# Reshaping a three-helix minibinder for a dockerin

Our target was a dockerin domain-containing protein from Ruminococcus flavefaciens: MDDQFLLGDVNGDKQINAVDVLSVLAYYALIFTDKDGDYNQQQKKPADVNNDGAINAVDVSNILAYYAYVSTTKENVAALEEYIKTK

We started from this 69-residue minibinder: SNLDNAATKVKNAADEVEKKKGGTPFGRKLKNALKKSVVLAKKIAAAKTDDEFLKYADELLDVLYDIIP

A model of the two together, with the target as the first chain:
């Protein structure tokens, strides 16, 4: 199956920005209150950016850090999964 | 806009955290972090310079680090 998700892109718009940061943060907060989150599998995979099986503030922080990196880097932009491994 | 929709979800989640977890220290930290995050994310999205963007991104990272489990 063609895996079309972009790590960190939970709304599927091919961008990693403040929308994704807030979306994952909202999901985490709902899970913290023992609610079912409303993420399907296509949202859970890109939200778990360090692939540890949990979606929490670590993932939100990594997404934001990557957004800042991409927004301020003009050349040789690493993919999110590579960026995380070097930090 | 997509940002406004995400911000509304965060605000609703902050209300839920207050309702269910507001009596706990971490629940209050999380609620406050959620509300600050909406403000900062909108400032980040509206930033016109790299310096302005990084200032607010750093502030938001500080807010998020306060709630890392």
């Amino acid at each position: 199956m063609d895996d079309q998700f972009l790590l960190g892109d939970v709304n599927g718009d091919k961008q990693i920005n403040a929308v994704d940061v807030l979306s994952v943060l909202a999901y985490y907060a709902l899970i913290f209150t023992d609610k079912d989150g409303d993420y399907n599998q296509q949202q859970k995979k890109p939200a778990d950016v360090n692939n540890d099986g949990a979606i929490n503030a670590v993932d939100v922080s990594n997404i934001l850090a990557y957004y800042a990196y991409v927004s301020t880097t003009k050349e040789n932009v690493a993919a999110l999964e590579e960026y995380i491994k070097t930090k | 806009s997509n940002l406004d929709n995400a911000a509304t979800k965060v605000k609703n989640a902050a209300d839920e955290v207050e309702k269910k977890k507001g009596g706990t220290p971490f629940g209050r930290k999380l609620k406050n972090a959620l509300k600050k995050s909406v403000v900062l994310a909108k400032k980040i999205a509206a930033a016109k310079t790299d310096d302005e963007f990084l200032k607010y991104a750093d502030e938001l990272l500080d807010v998020l680090y306060d709630i890392i489990p």

Let's begin with the site, which was mostly helical. The binder's first helix ran along target V19, L22, A26 and L30 toward a charged edge at D34 and K35. Its second helix lay against target L25, A29 and F32, and its third covered another stretch of the target, from A57 to T72.

All the structures and changes in binding you will meet here were predicted, and none was measured. Each design was built on the best one so far, which I'll call the baseline, and compared with it. Substitutions always refer to the binder.

## L64M

We began in the third helix, where binder L64 rested against target L25, V60 and L64, and exchanged it for methionine. By the model, this design was about as likely to bind as the baseline, so the leucine stayed. Methionine held on to target L25 and V60 but lost target L64. A flexible hydrophobic chain of similar size was apparently an adequate stand-in.

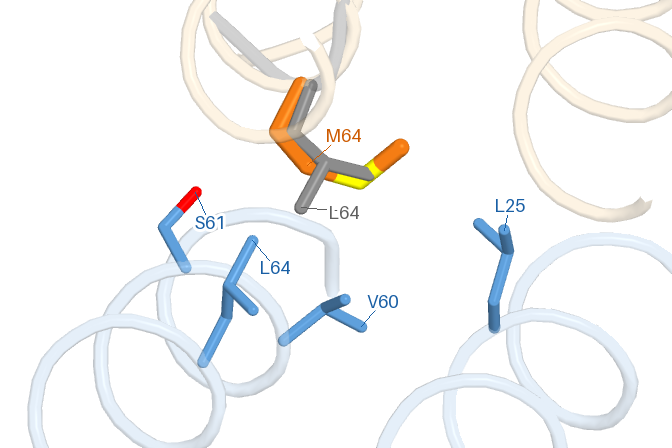
Binder L64M is shown beside target L25, V60, S61 and L64, with the old side chain in gray, the new one in orange and the target's residues in blue. Dashes in these pictures mark polar contacts in a single prediction; some don't hold up in repeat predictions, and the text doesn't count them.

## L3M/V10T/E16L

In the first helix, binder L3 touched target A18 and V19, and V10 touched target L22 and A26. Binder E16 lay against target T33 and formed a salt bridge with K35. Replacing all three left the predicted chance of binding essentially unchanged, and none was kept.

M3 met the same partners, T10 traded its packing for a hydrogen bond to the backbone of target L22, and L16 kept its neighbours without the salt bridge. That bridge may have been dispensable, although the substitutions could also have offset one another.

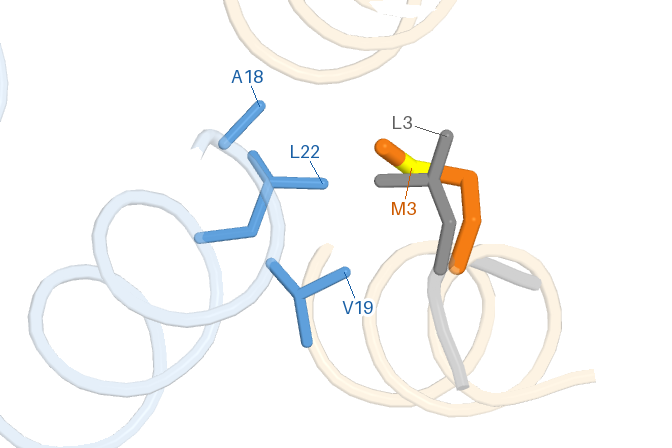
The L3M substitution appears with target A18, V19 and L22.

## A6M/F26I/L34H

Here we changed three hydrophobic contacts: binder A6 on target L22, F26 on target F32, and L34 on target L25 and A29. The model made this design far less likely to bind, and it was dropped. It could not be placed reliably on the target, so I have no new contacts to describe. A polar histidine facing a nonpolar patch was a plausible cause, but either companion could have contributed.

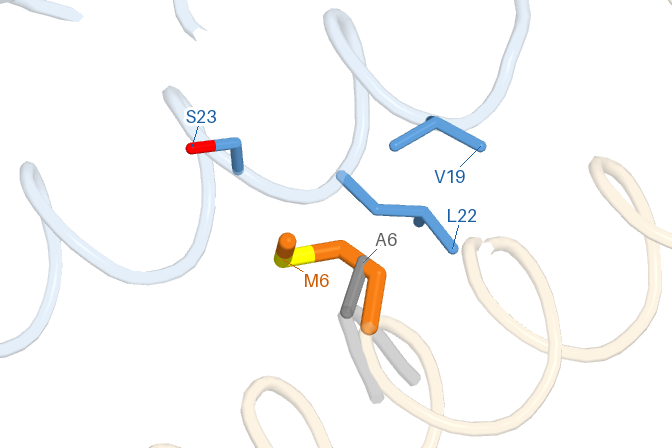
Binder A6M is drawn near target V19, L22 and S23.

## A33G/D50P/P69S

Binder A33 had no consistent contact with the target, D50 only grazed target S71, and the terminal P69 leaned on target N56. With these three replaced, binding became less likely in the model, and the baseline stood. No dependable arrangement of the complex emerged. Glycine tends to loosen a helix, and serine is more flexible than proline, so the binder may have held its shape less well.

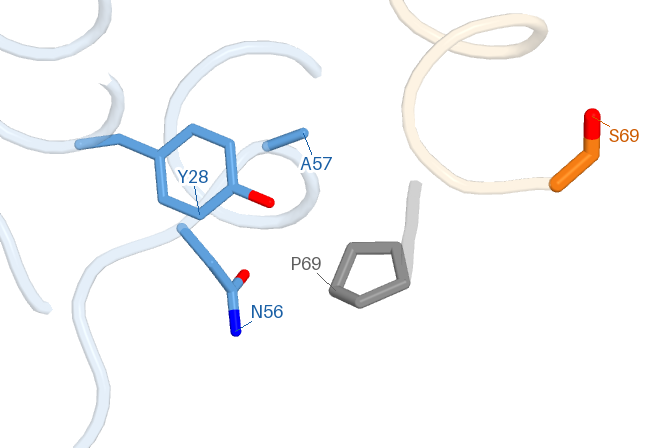
P69S is shown with target Y28, N56 and A57, with the variant laid onto the earlier design's pose.

## E16R/K21E/L30A

This design reversed two charges and shortened a leucine. Binder E16 had paired with target K35, K21 with target D34, and binder L30 had nestled against target Y28, A29 and F32. It was predicted to be less likely to bind, and was set aside.

R16 gained a hydrogen bond to target T33 but brought a positive charge close to K35. E21 made no lasting contact, and binder A30 reached only target F32. Both the mismatched charges and the thinner packing could have hurt, and this design did not separate them.

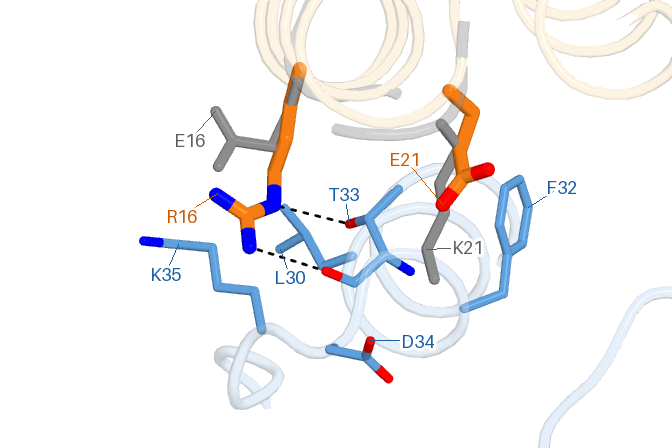
Binder E16R and K21E appear alongside target L30, F32, T33, D34 and K35.

## K9Q/A13V/D50A

Of these positions, only binder A13 had a firm contact, with target L30. K9 brushed target A26 and D38, and D50 brushed target S71. The computed likelihood of binding fell, so we kept none of the three. The binder's placement was too uncertain for contacts to explain why. Valine is a poorer helix former than alanine, and aspartate often stabilizes the start of a helix, so the cost may have lain in the binder's own fold.

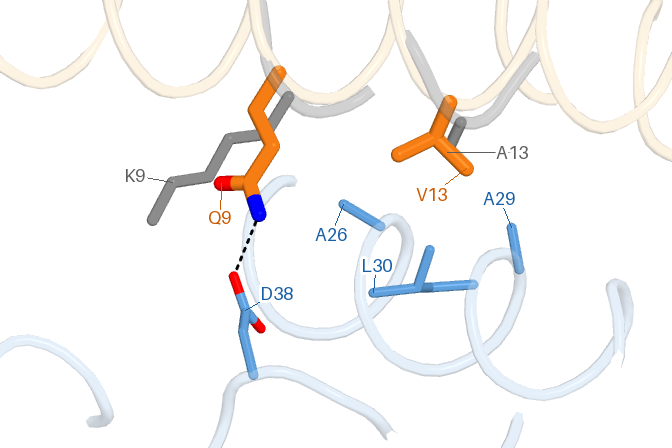
A13V and K9Q are drawn with target A26, A29, L30 and D38.

## I44V

Binder I44, in the second helix, sat against target Y67, and valine trimmed it by one carbon. The model saw binding as neither more nor less likely, and isoleucine remained. V44 still reached the tyrosine, which suggested that the extra carbon added little.

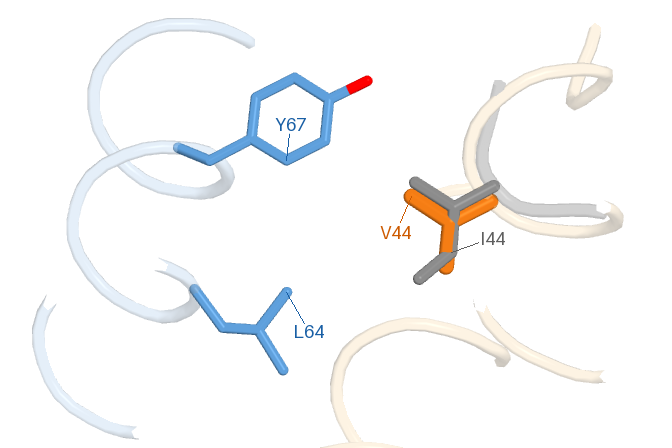
Binder I44V is shown next to target L64 and Y67.

## E16P

What about proline in place of binder E16, the neighbour of target T33 and charge partner of K35? The design came out about equally likely to bind, by the model, and was not adopted.

P16 still touched both target residues. Nearby, binder K20 gained a hydrogen bond to the backbone of target T33, while V17 lost target F32 and K21 lost its bridge to target D34. Proline usually disturbs a helix, but perhaps this late part of the helix had room to adjust.

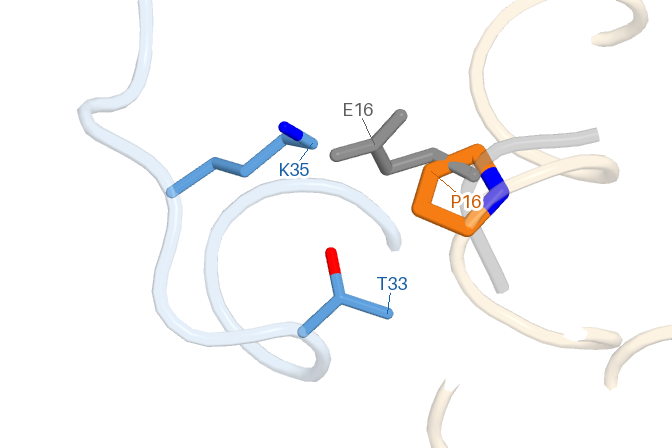
The E16P substitution appears with target T33 and K35.

## A7F/G27D/P69L

Binder A7 and G27 were only just in reach of target L22 and F32, respectively, while P69 touched target N56. Enlarging all three gave a design that the model found less likely to bind, and it went no further. Without a trustworthy structure of the complex, I can only suggest crowding by the phenylalanine, a charge beside target F32, or the loss of the terminal proline.

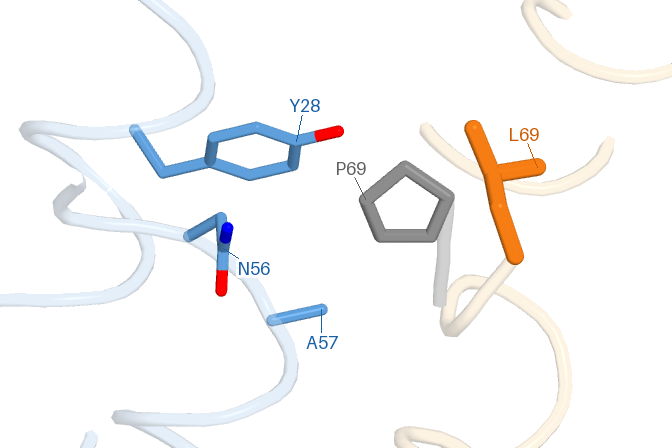
Binder P69L is drawn near target Y28, N56 and A57.

## A13I

We returned to binder A13, which touched target L30, and this time changed it alone, to isoleucine. Predicted odds of binding held level, so alanine stayed. The larger side chain spread across target A26, A29 and L30, but binder E16 and K20 both lost their packing against target T33. The gains and losses may have cancelled. Evidently this position could accommodate a branched side chain.

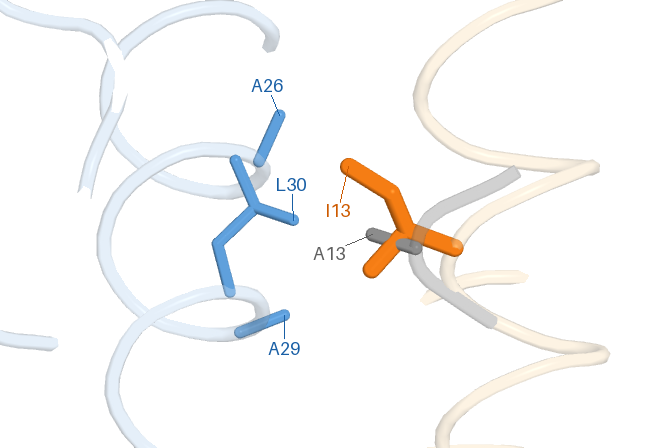
A13I is shown with target A26, A29 and L30.

## L34F

Binder L34 lay against target L25 and A29, and phenylalanine replaced it with an aromatic ring. This single substitution left the design far less likely to bind, according to the model, and it was discarded. No convincing docked position was found.

Phenylalanine is hydrophobic too, so I would infer that size and shape mattered here. The earlier design with histidine at this position also fared far worse, consistent with a space that suited leucine better than a rigid ring.

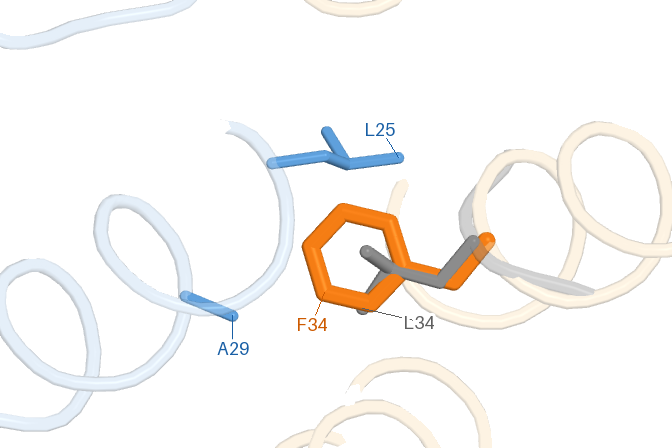
Binder L34F appears beside target L25 and A29.

## F53I

In the third helix, binder F53 contacted target Y67, A68 and S71. With isoleucine there, the design was more likely to bind, by the model, and it became the baseline.

I53 gave up target Y67, kept A68 and S71, and picked up T72. Elsewhere, binder D50 now met target T72, and binder L64 met target S61. The smaller side chain probably let the helix settle more closely along the target.

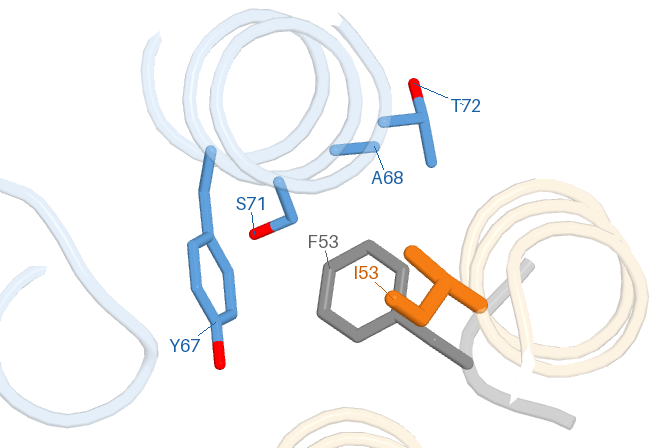
F53I is drawn with target Y67, A68, S71 and T72.

## G27M/L54N/A57L

With I53 in place, we changed binder G27, which skimmed target F32; L54, which rested on target T72; and A57, which lightly touched target L64 and A68. Binding was predicted to be less likely, and the baseline held.

L57 did pack against target L64 and A68, but M27 remained marginal and N54 had little contact with T72. Binder V17 and K21 both lost target F32, and the bridge to target D34 passed from K21 to K20. The added packing seemingly did not repay those losses.

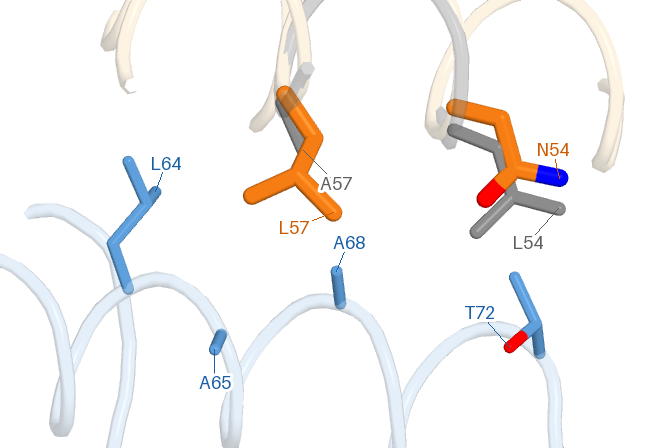
Binder A57L and L54N are shown with target L64, A65, A68 and T72.

## E16V

Binder E16, still touching target T33 and bridging to K35, now became valine. That made no real difference to how likely binding was in the model, and glutamate was retained. V16 touched only target T33, and binder A13 slipped off target L30. Together with the leucine and proline results, this suggested that the salt bridge contributed little, as is common for charge pairs exposed to water.

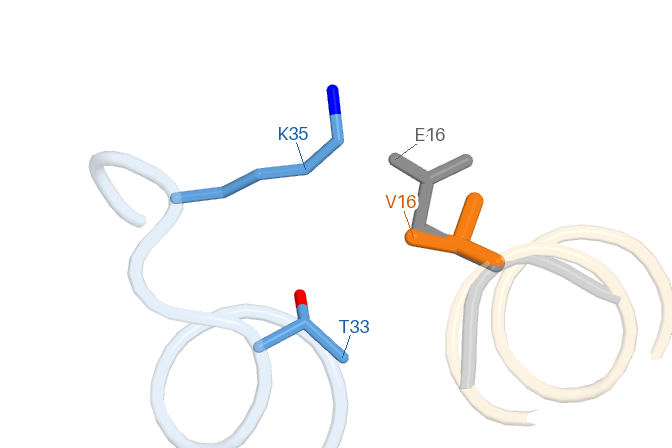
The E16V substitution is drawn beside target T33 and K35.

## L30M

Next, methionine replaced binder L30, whose partners were target Y28, A29 and F32. The modelled chance of binding rose, and M30 joined I53 in the baseline.

M30 kept target Y28 and F32 but not A29. Binder I67 gained packing against target Y28, while the first helix shed some contacts. Perhaps the long, flexible chain fitted the two aromatic residues better. Alanine, in the earlier combination, had fallen short of Y28.

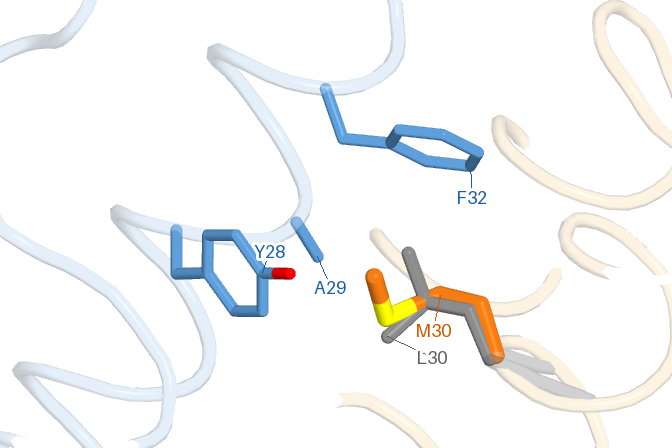
Binder L30M appears with target Y28, A29 and F32.

## N2M/A13N/I68Q

In this baseline, binder N2 touched target V19, A13 only grazed target A26, A29 and L30, and I68 lay on target A57 and V58. The model judged the design more likely to bind, and all three substitutions were carried forward.

M2 offered target V19 a hydrophobic partner, N13 made a hydrogen bond to the backbone of target A26, and Q68 kept only target V58. Better matched packing or the new hydrogen bond could have helped, but none of these substitutions was tested alone.

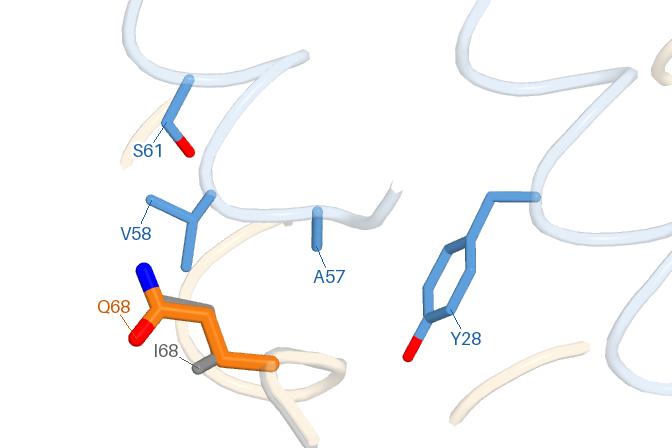
I68Q is shown near target Y28, A57, V58 and S61.

## I44V revisited

Binder I44 still leaned on target Y67, and valine was tried there on the updated baseline. Once again the design was about as likely to bind, by the model, and I44 stayed. V44 kept the tyrosine contact, and binder A6 gained packing against target L22. Either branched side chain seemed to serve.

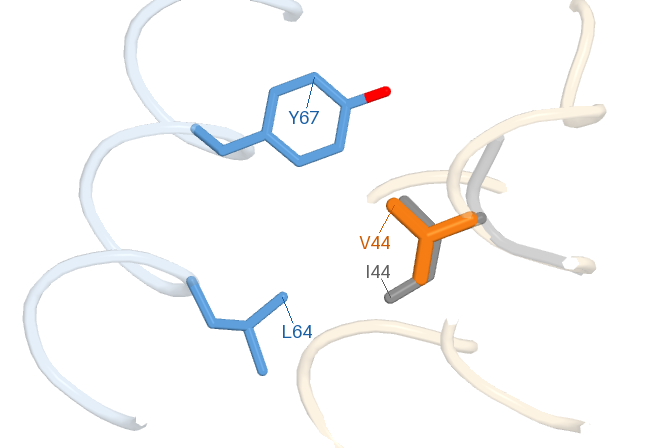
The I44V substitution is drawn with target L64 and Y67.

## N2M/A13N/L30M/F53I/I68Q

The best design overall carried these five substitutions: SMLDNAATKVKNNADEVEKKKGGTPFGRKMKNALKKSVVLAKKIAAAKTDDEILKYADELLDVLYDIQP

By the model, it was far more likely to bind than the starting design, and its interface was predicted with confidence.

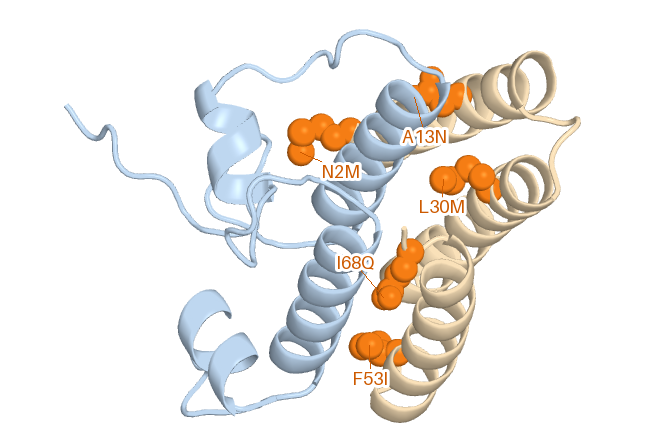
The whole final complex is shown with the target in pale blue, the binder in pale orange and the side chains that differ from the start as orange spheres.

So what did this target want? The predictions favored a largely hydrophobic face with well-fitted, mostly aliphatic side chains. The clearest cases were leucine at binder position 34 against target L25 and A29, methionine at 30 against target Y28 and F32, and isoleucine at 53 against target A68, S71 and T72. Binder L3, V10, V17, F26, L54, L60, L61, L64 and I67 supplied further packing, although most were never changed alone. Binder M2, N13 and Q68 were favored as a group. There was latitude at binder position 44 for valine, at 64 for methionine, and at 16 for several uncharged residues.

Above all, the predictions argued against a ring at binder position 34. Less certainly, because the substitutions came in combinations, they disfavored shrinking position 30, putting like charges opposite target D34 and K35, and replacing binder G27, D50, L54 or P69.